The starting design was a nanobody of 124 residues, modelled against a transcriptional regulator from Austwickia, or possibly one domain of that protein.

Target sequence: MEEFNKLIHSPIRLKILALLAGTNQTTHAHLQEVLGISPQHLSKQLKLLSDKGLIVTFKARKEGGSETVVFATPRGLSEFKKHRATLLHILNSLDKSPR

Starting nanobody: QVQLVESVGGLVQPGDSLRLSCAASGPGATVDDMAWFRQVPGKEREFVSHILRNGLTAYADSVEGRFTISRDSAKRTVYLQMNTLAPEDTAAYYCAAPKGSLPLNPFLLGELSWGQGTLVTVSS

The two are predicted to dock like this:
Amino acid sequence: MEEFNKLIHSPIRLKILALLAGTNQTTHAHLQEVLGISPQHLSKQLKLLSDKGLIVTFKARKEGGSETVVFATPRGLSEFKKHRATLLHILNSLDKSPR
Amino acid sequence: QVQLVESVGGLVQPGDSLRLSCAASGPGATVDDMAWFRQVPGKEREFVSHILRNGLTAYADSVEGRFTISRDSAKRTVYLQMNTLAPEDTAAYYCAAPKGSLPLNPFLLGELSWGQGTLVTVSS
């Protein structure tokens, strides 16, 4: 059984990486909306992931403003997929033990 | 799946401008999410710029202020306007688009479809 990734096994950070695995990119604004957390709280979570090389953020521009775009790195997706596989293994083992 | 064709590059002098284009074709081809990369021989491909479906653009620090990415959705073409070219801009330039149906992630190089590349030489 693979060990849990303690950085990824967090309600907020797990959801961030899961969303990125499914959509390839997102924005700070979209994450605030989906996660229902303050901008300051989200920025702290993104910094934790970014400092460990799991995501990258870019400041992107369009007419009239700017937005922070968020991408998962290859390492971030790899670590997320490992973590997901560990979770699924645990859940499948529980399902196979009727008494 | 998507076919990408870059315009011919060129040999230019320092301070000159050059505009590259990249036409997308094939079933379901769009220019909604597109990127430009460049590669100097002996080095890895490096990100230059991207334009996303929501109109957001971003640039590598080395080219910001000098390069501009744009697109013409009707022509399924993305452009890279390169101003104030310097010898360090000499490289093969590639346009890129997502292989599959998911939006662009420029850090997942294996999930990109690539053009053939076009050489831009800025004389020293």
């Amino acid at each position: 059984m693979e060990e849990f990734n303690k950085l990824i096994h967090s309600p907020i950070r797990l959801k961030i990486l899961a969303l990125l695995a499914g959509t390839n990119q997102t924005t700070h604004a979209h994450l605030q909306e989906v996660l229902g957390i303050s901008p300051q709280h989200l920025s702290k979570q993104l910094k934790l992931l970014s400092d460990k090389g799991l995501i990258v953020t870019f400041k992107a521009r369009k007419e009239g403003g700017s937005e922070t775009v968020v991408f998962a790195t290859p390492r971030g997706l790899s670590e997320f997929k490992k973590h997901r596989a560990t979770l699924l293994h645990i859940l499948n083992s529980l399902d196979k033990s009727p008494r | 799946q998507v076919q990408l064709v870059e315009s011919v590059g060129g040999l230019v002098q320092p301070g000159d401008s050059l505009r590259l284009s990249c036409a997308a074709s094939g079933p379901g081809a769009t220019v909604d999410d597109m990127a430009w990369f460049r590669q100097v021989p002996g080095k890895e491909r490096e990100f230059v710029s991207h334009i996303l479906r929501n109109g957001l653009t971003a640039y590598a620090d080395s080219v910001e202020g000098r390069f501009t990415i744009s697109r013409d959705s009707a022509k399924r073409t993305v452009y890279l306007q390169m101003n104030t070219l310097a010898p360090e801009d000499t490289a093969a330039y590639y346009c890129a688009a997502p292989k599959g149906s998911l939006p662009l992630n420029p850090f997942l190089l294996g999930e990109l479809s690539w053009g053939q590349g076009t050489l831009v030489t800025v004389s020293s």

Residues are numbered sequentially along each chain, without an antibody numbering scheme. All structures and effects described here came from computation, and none was measured experimentally.

The nanobody sat mainly on two of its loops. CDR2 lay along the target's strands, where its Thr57 formed a backbone hydrogen bond with target Arg61. CDR3 hydrogen-bonded to the target loop carrying Asn24 and Gln25, covered target Val56, Phe58 and Phe71, and reached a helix at Pro74 and Leu77. Elsewhere in the binder, Asp33 of CDR1 hydrogen-bonded to target Gln25, and framework Phe47 rested on target Phe58. Each design was compared with its parent, the best design up to that point.

With L108Y, the binder was predicted to hold the target much less firmly. In the parent, Leu108 of CDR3 lay against the target helix at Pro74 and Leu77. The tyrosine design could not be placed on the target with confidence, so there were no new contacts to read. A rigid aromatic ring may be a poor fit for a spot that accommodates leucine. Leu108 was retained.

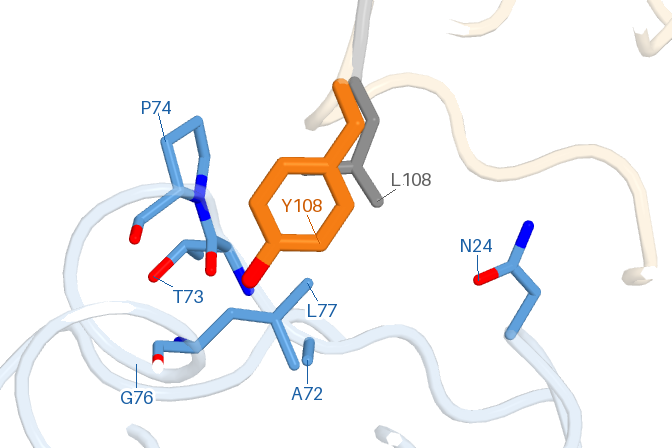
L108Y overlaid on the parent's pose near target Pro74 and Leu77, with the old side chain in gray, the new one in orange and target residues in blue. Here and below, any dashes link polar atoms that lie close in one sampled model; some don't hold up in repeat predictions, and the text doesn't count them.

When L102N was introduced into the parent, predicted binding declined sharply. Leu102, also in CDR3, had leaned on target Asn24, and the asparagine design yielded no reliable pose. Asparagine is similar to leucine in shape but ends in a polar amide, so it may have lacked the hydrocarbon surface needed for that contact. The substitution was dropped.

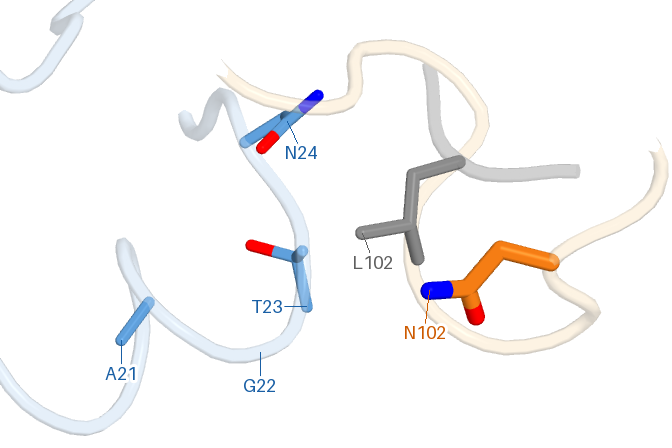
L102N overlaid on the parent's pose beside target Thr23 and Asn24.

Under L56R, the modelled interface became weaker. Leu56 of CDR2 had spread across target Ala60, Arg61, Lys62 and Glu67. Arginine formed a salt bridge with Glu67, but it also brought a positive charge close to Lys62 and gave up the packing on Ala60 and Arg61. Binder Leu52 lost touch with target Val69 as well. Repulsion and lost packing probably outweighed the salt bridge, a common risk on a surface of mixed charge. The parent was kept.

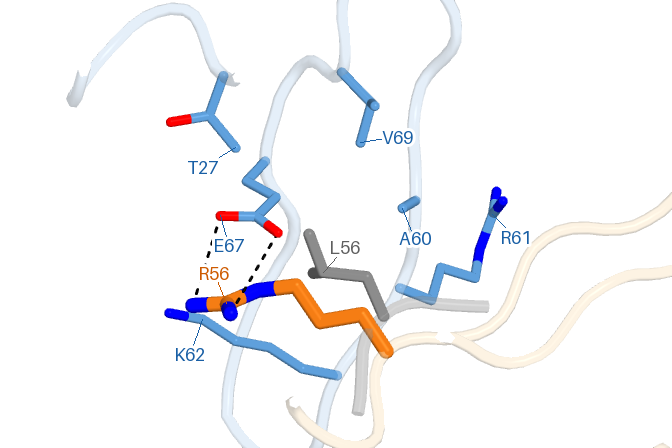
L56R among target Ala60, Arg61, Lys62 and Glu67.

Once E111Q was introduced, the predicted interaction remained essentially unaltered. Glu111 of CDR3 hydrogen-bonded to target Asn24, and glutamine did the same. Because a neutral amide served about as well as a carboxylate, the negative charge appeared unnecessary for this contact. With nothing gained, Glu111 stayed.

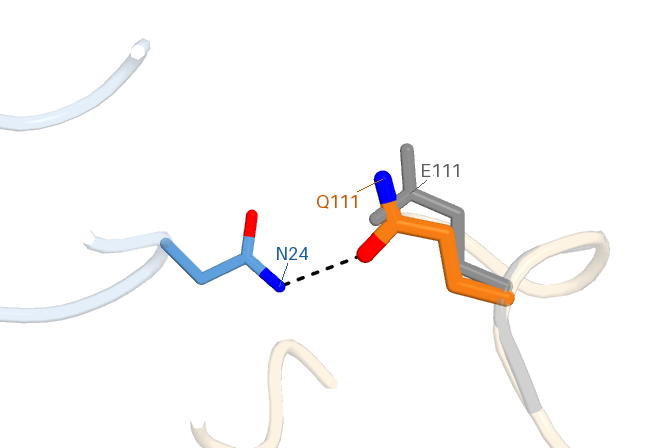
E111Q next to target Asn24.

The calculations indicated that L108F strongly disfavored complex formation. Phenylalanine kept leucine's contacts with target Pro74 and Leu77 and added Thr73, yet the hydrogen bond from binder Glu111 to target Asn24 disappeared. The ring may have pushed the neighbouring part of CDR3 out of position. Since phenylalanine lacks tyrosine's hydroxyl, aromatic bulk was the likelier problem in both designs. Touching more of the target did not amount to a better fit, and leucine remained.

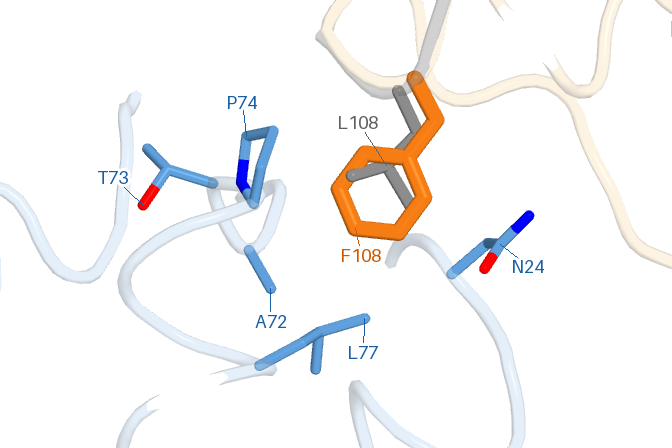
L108F beside target Thr73, Pro74 and Leu77.

With G55S, the binder was expected to hold the target about as firmly as before. Gly55 of CDR2 only grazed target Arg61 and Lys62, and serine came no closer to engaging them. A small hydroxyl at the rim of the interface seemed to have little to act on, and the parent was unchanged.

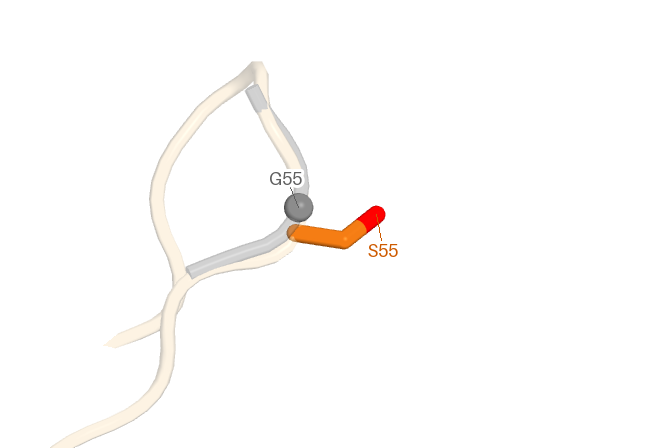
G55S, with no target residue near enough to be drawn.

When L108V was introduced, computed binding declined. The shorter valine still touched target Pro74 but no longer reached Leu77. Target Asn24 also lost its hydrogen bonds with binder Asn105 and Glu111. Together with the aromatic designs, this suggested a narrow size preference at position 108, where leucine spanned the helix contact while leaving the nearby polar contacts in place. Valine was not adopted.

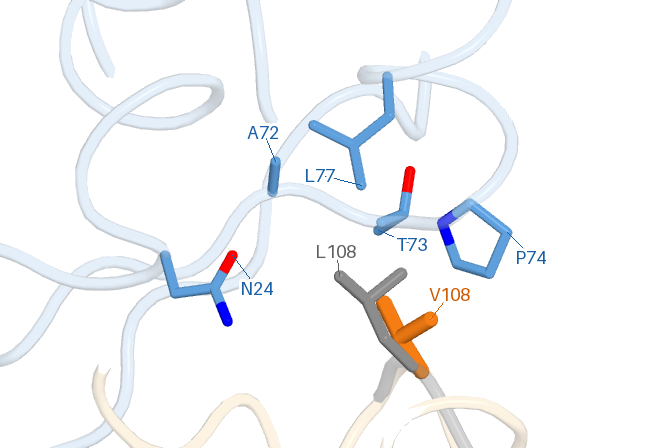
L108V near target Asn24, Pro74 and Leu77.

Under A58L, the predicted interface became stronger. The methyl group of binder Ala58, in CDR2, had touched only target Ala60. Leucine kept that contact and extended to target Phe58, Val69 and Phe71, which form a hydrophobic patch on the strands. It probably filled space that alanine had left open, burying nonpolar surface on both partners. This design became the parent.

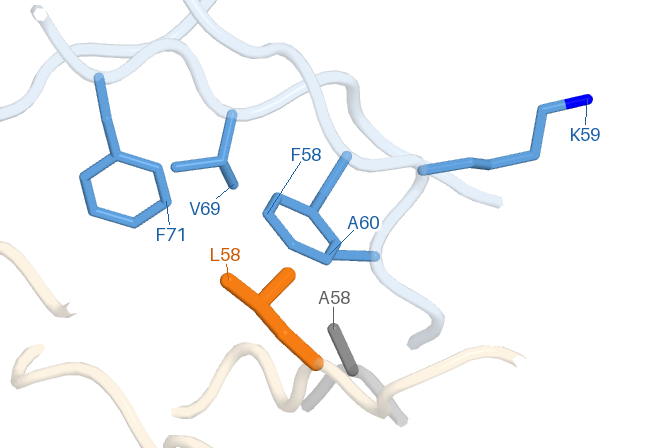
A58L against target Phe58, Ala60, Val69 and Phe71.

Once L102K was introduced, the modelled interaction stayed at about the same strength. Lysine rested on target Asn24 as leucine had, and added a hydrogen bond to the backbone of target Ala21. The earlier asparagine result therefore did not reflect a general intolerance of polar groups. Lysine's long hydrocarbon stem may have stood in for leucine while carrying its charge farther out. The added bond brought no clear benefit, so Leu102 was kept.

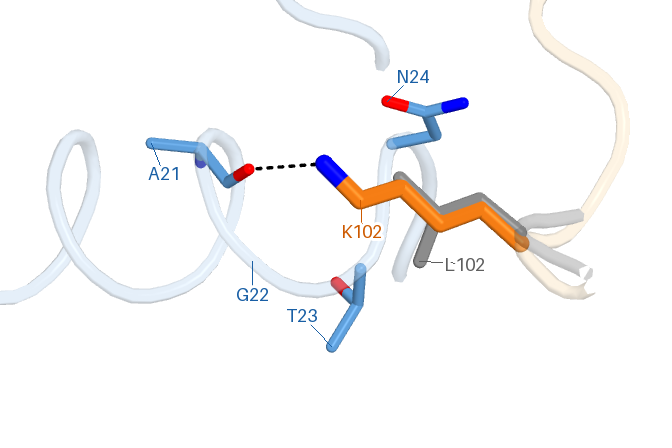
L102K beside target Ala21 and Asn24.

According to the calculations, L58I was roughly neutral toward complex formation. Isoleucine covered the same target residues as leucine, namely Phe58, Ala60, Val69 and Phe71, although binder Leu52 slipped away from target Gln25. The patch appeared to care more about hydrophobic volume than about where the side chain branched. Leu58 was carried forward.

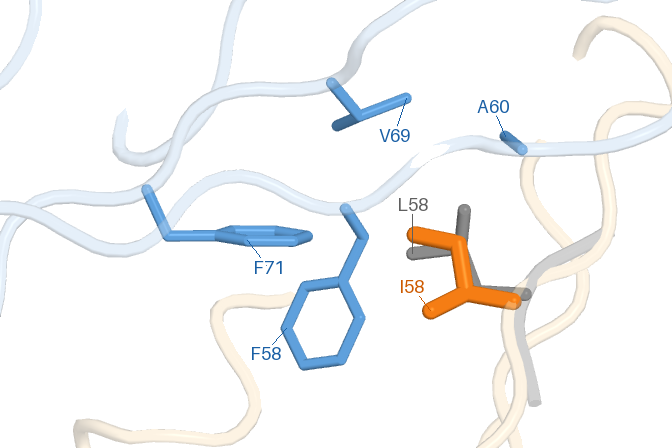
L58I against target Phe58, Ala60, Val69 and Phe71.

With F107L, the binder was predicted to hold the target more firmly. Phe107 of CDR3 had lain on target Val56, Phe58 and Phe71. Leucine kept Val56, left both aromatic rings and picked up Thr73. These contacts alone did not explain the gain. One possibility was that a smaller side chain fitted more comfortably now that binder Leu58 also occupied the aromatic patch, but the substitution was not tried without Leu58. The design carrying A58L+F107L became the parent.

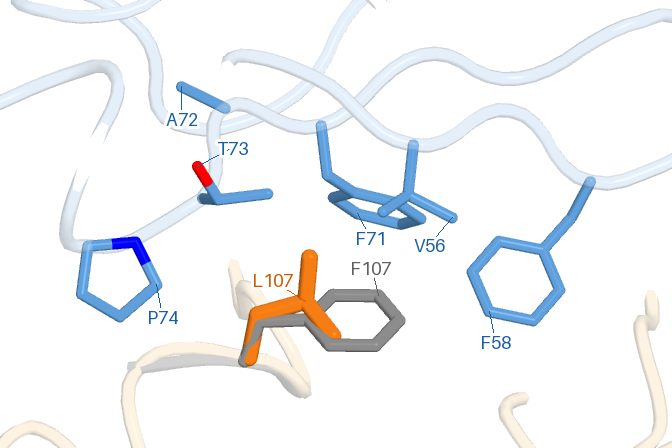
F107L among target Val56, Phe58, Phe71 and Thr73.

When L52A was introduced, predicted binding declined. Leu52 of CDR2 had bridged target Gln25 and Val69, linking the loop to the strands. Alanine made no persistent contact with the target, and binder His50 also lost its packing on target Phe71. Trimming the side chain to a methyl group probably left a gap and loosened its surroundings. Leu52 was retained.

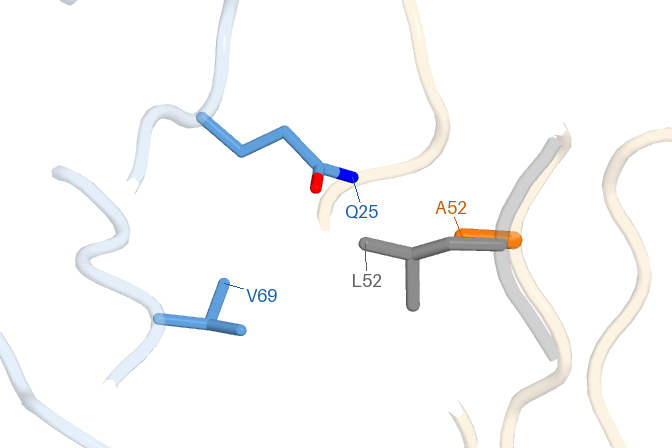
L52A facing target Gln25 and Val69.

Under P106D, the computed interface became much weaker. Pro106 of CDR3 had sat against the ring of target Phe71, whereas the aspartate design had no dependable pose. The substitution removed proline's restraint on the backbone and put a carboxylate, which is costly to bury, in place of a nonpolar contact. Either could have contributed, and the parent was kept.

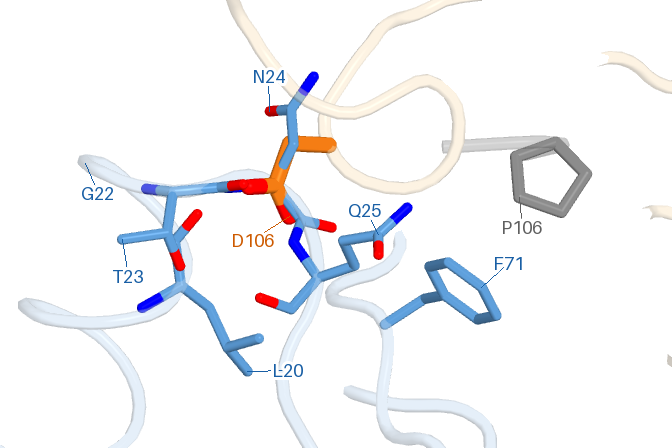
P106D overlaid on the parent's pose near target Asn24, Gln25 and Phe71.

Once G55K was introduced, the predicted interaction was largely unaffected. Glycine in this parent just brushed target Arg61, and lysine made only glancing contact with Arg61 and Lys62. The added positive charge carried no evident penalty, perhaps because it could point into solvent. As with serine, the position seemed too peripheral to matter much, and Gly55 stayed.

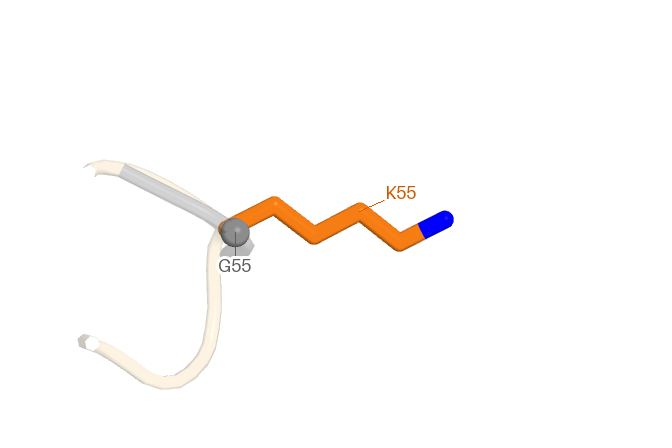
G55K, with no target residue close enough to be shown.

The calculations indicated that L107P strongly disfavored the complex. Proline gave up leucine's contacts with target Val56 and Thr73 and touched Phe71 instead, while binder Glu111 lost its hydrogen bond to target Asn24. Both phenylalanine and leucine had reached Val56, so proline may simply have been too short. Placed directly after binder Pro106, it could also have distorted CDR3. Leu107 was kept.

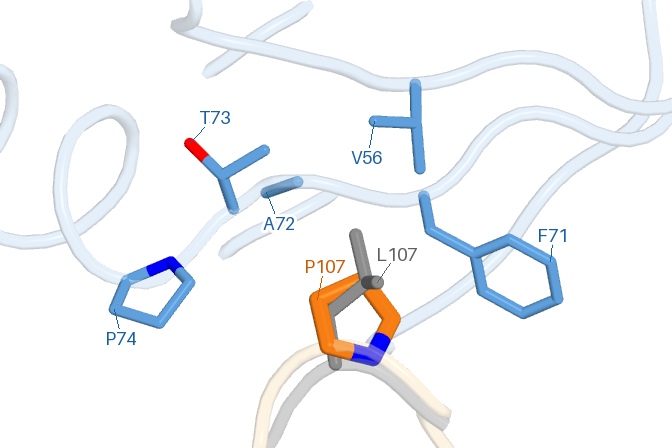
L107P near target Val56, Phe71 and Thr73.

With P106I, the binder was expected to hold the target less firmly. Isoleucine preserved proline's contact with target Phe71 and added Phe58, but the hydrogen bond between binder Glu111 and target Asn24 was again lost. The penalty was milder than with aspartate, consistent with a preference for nonpolar residues here. That isoleucine still fell short suggested that proline's compact ring also helped shape the loop. Pro106 remained.

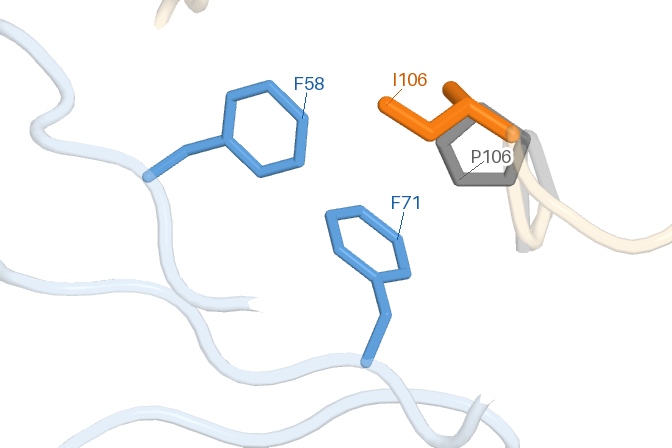
P106I beside target Phe58 and Phe71.

When P103Q was introduced, predicted binding held about steady. Pro103 of CDR3 had rested on target Thr23 and Gln25, with its backbone hydrogen-bonded to Asn24. Glutamine kept the Asn24 bond and the Gln25 packing, and added hydrogen bonds to the backbone of Thr23 and Gln25. Binder Tyr59 also came into contact with target Arg61. The new bonds may only have repaid the cost of shedding water and losing proline's rigidity, and the substitution was not adopted.

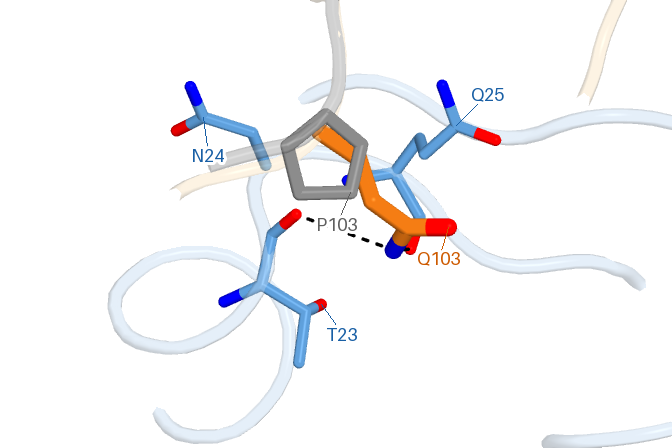
P103Q alongside target Thr23, Asn24 and Gln25.

The best design overall carried A58L+F107L. It was predicted to bind much more strongly than the starting nanobody, and its interface was modelled with confidence. That model also showed a salt bridge from framework Glu64 to target Arg61, while the hydrogen bond from binder Asp33 to target Gln25 no longer appeared.

Final nanobody: QVQLVESVGGLVQPGDSLRLSCAASGPGATVDDMAWFRQVPGKEREFVSHILRNGLTLYADSVEGRFTISRDSAKRTVYLQMNTLAPEDTAAYYCAAPKGSLPLNPLLLGELSWGQGTLVTVSS

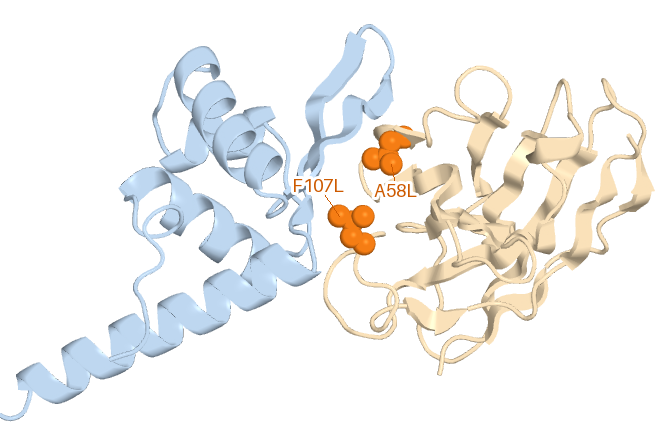
The whole final complex, with the target in pale blue, the binder in pale orange and the side chains changed by A58L+F107L as orange spheres.

For this target, the predictions favored well-fitted aliphatic side chains over the strands and the adjoining helix. Binder position 58 did best with leucine or isoleucine on target Phe58, Ala60, Val69 and Phe71. Leucine was the preferred residue among those tried at 52, 56, 107 and 108, as was proline at 106 against target Phe71. Around target Asn24, the favored designs kept the hydrogen bonds from binder Asn105 and position 111, where glutamate or glutamine served, and leucine or lysine suited position 102. Binder positions 55 and 103 tolerated the changes tried without benefiting from them.

The predictions argued against aromatic rings at binder position 108, shortening 52 or 108, asparagine at 102, replacing Pro106, proline at 107, and arginine at 56 beside target Lys62. They favored filling open hydrophobic space while preserving the hydrogen bonds of CDR3, and gave little reward for adding polar contacts.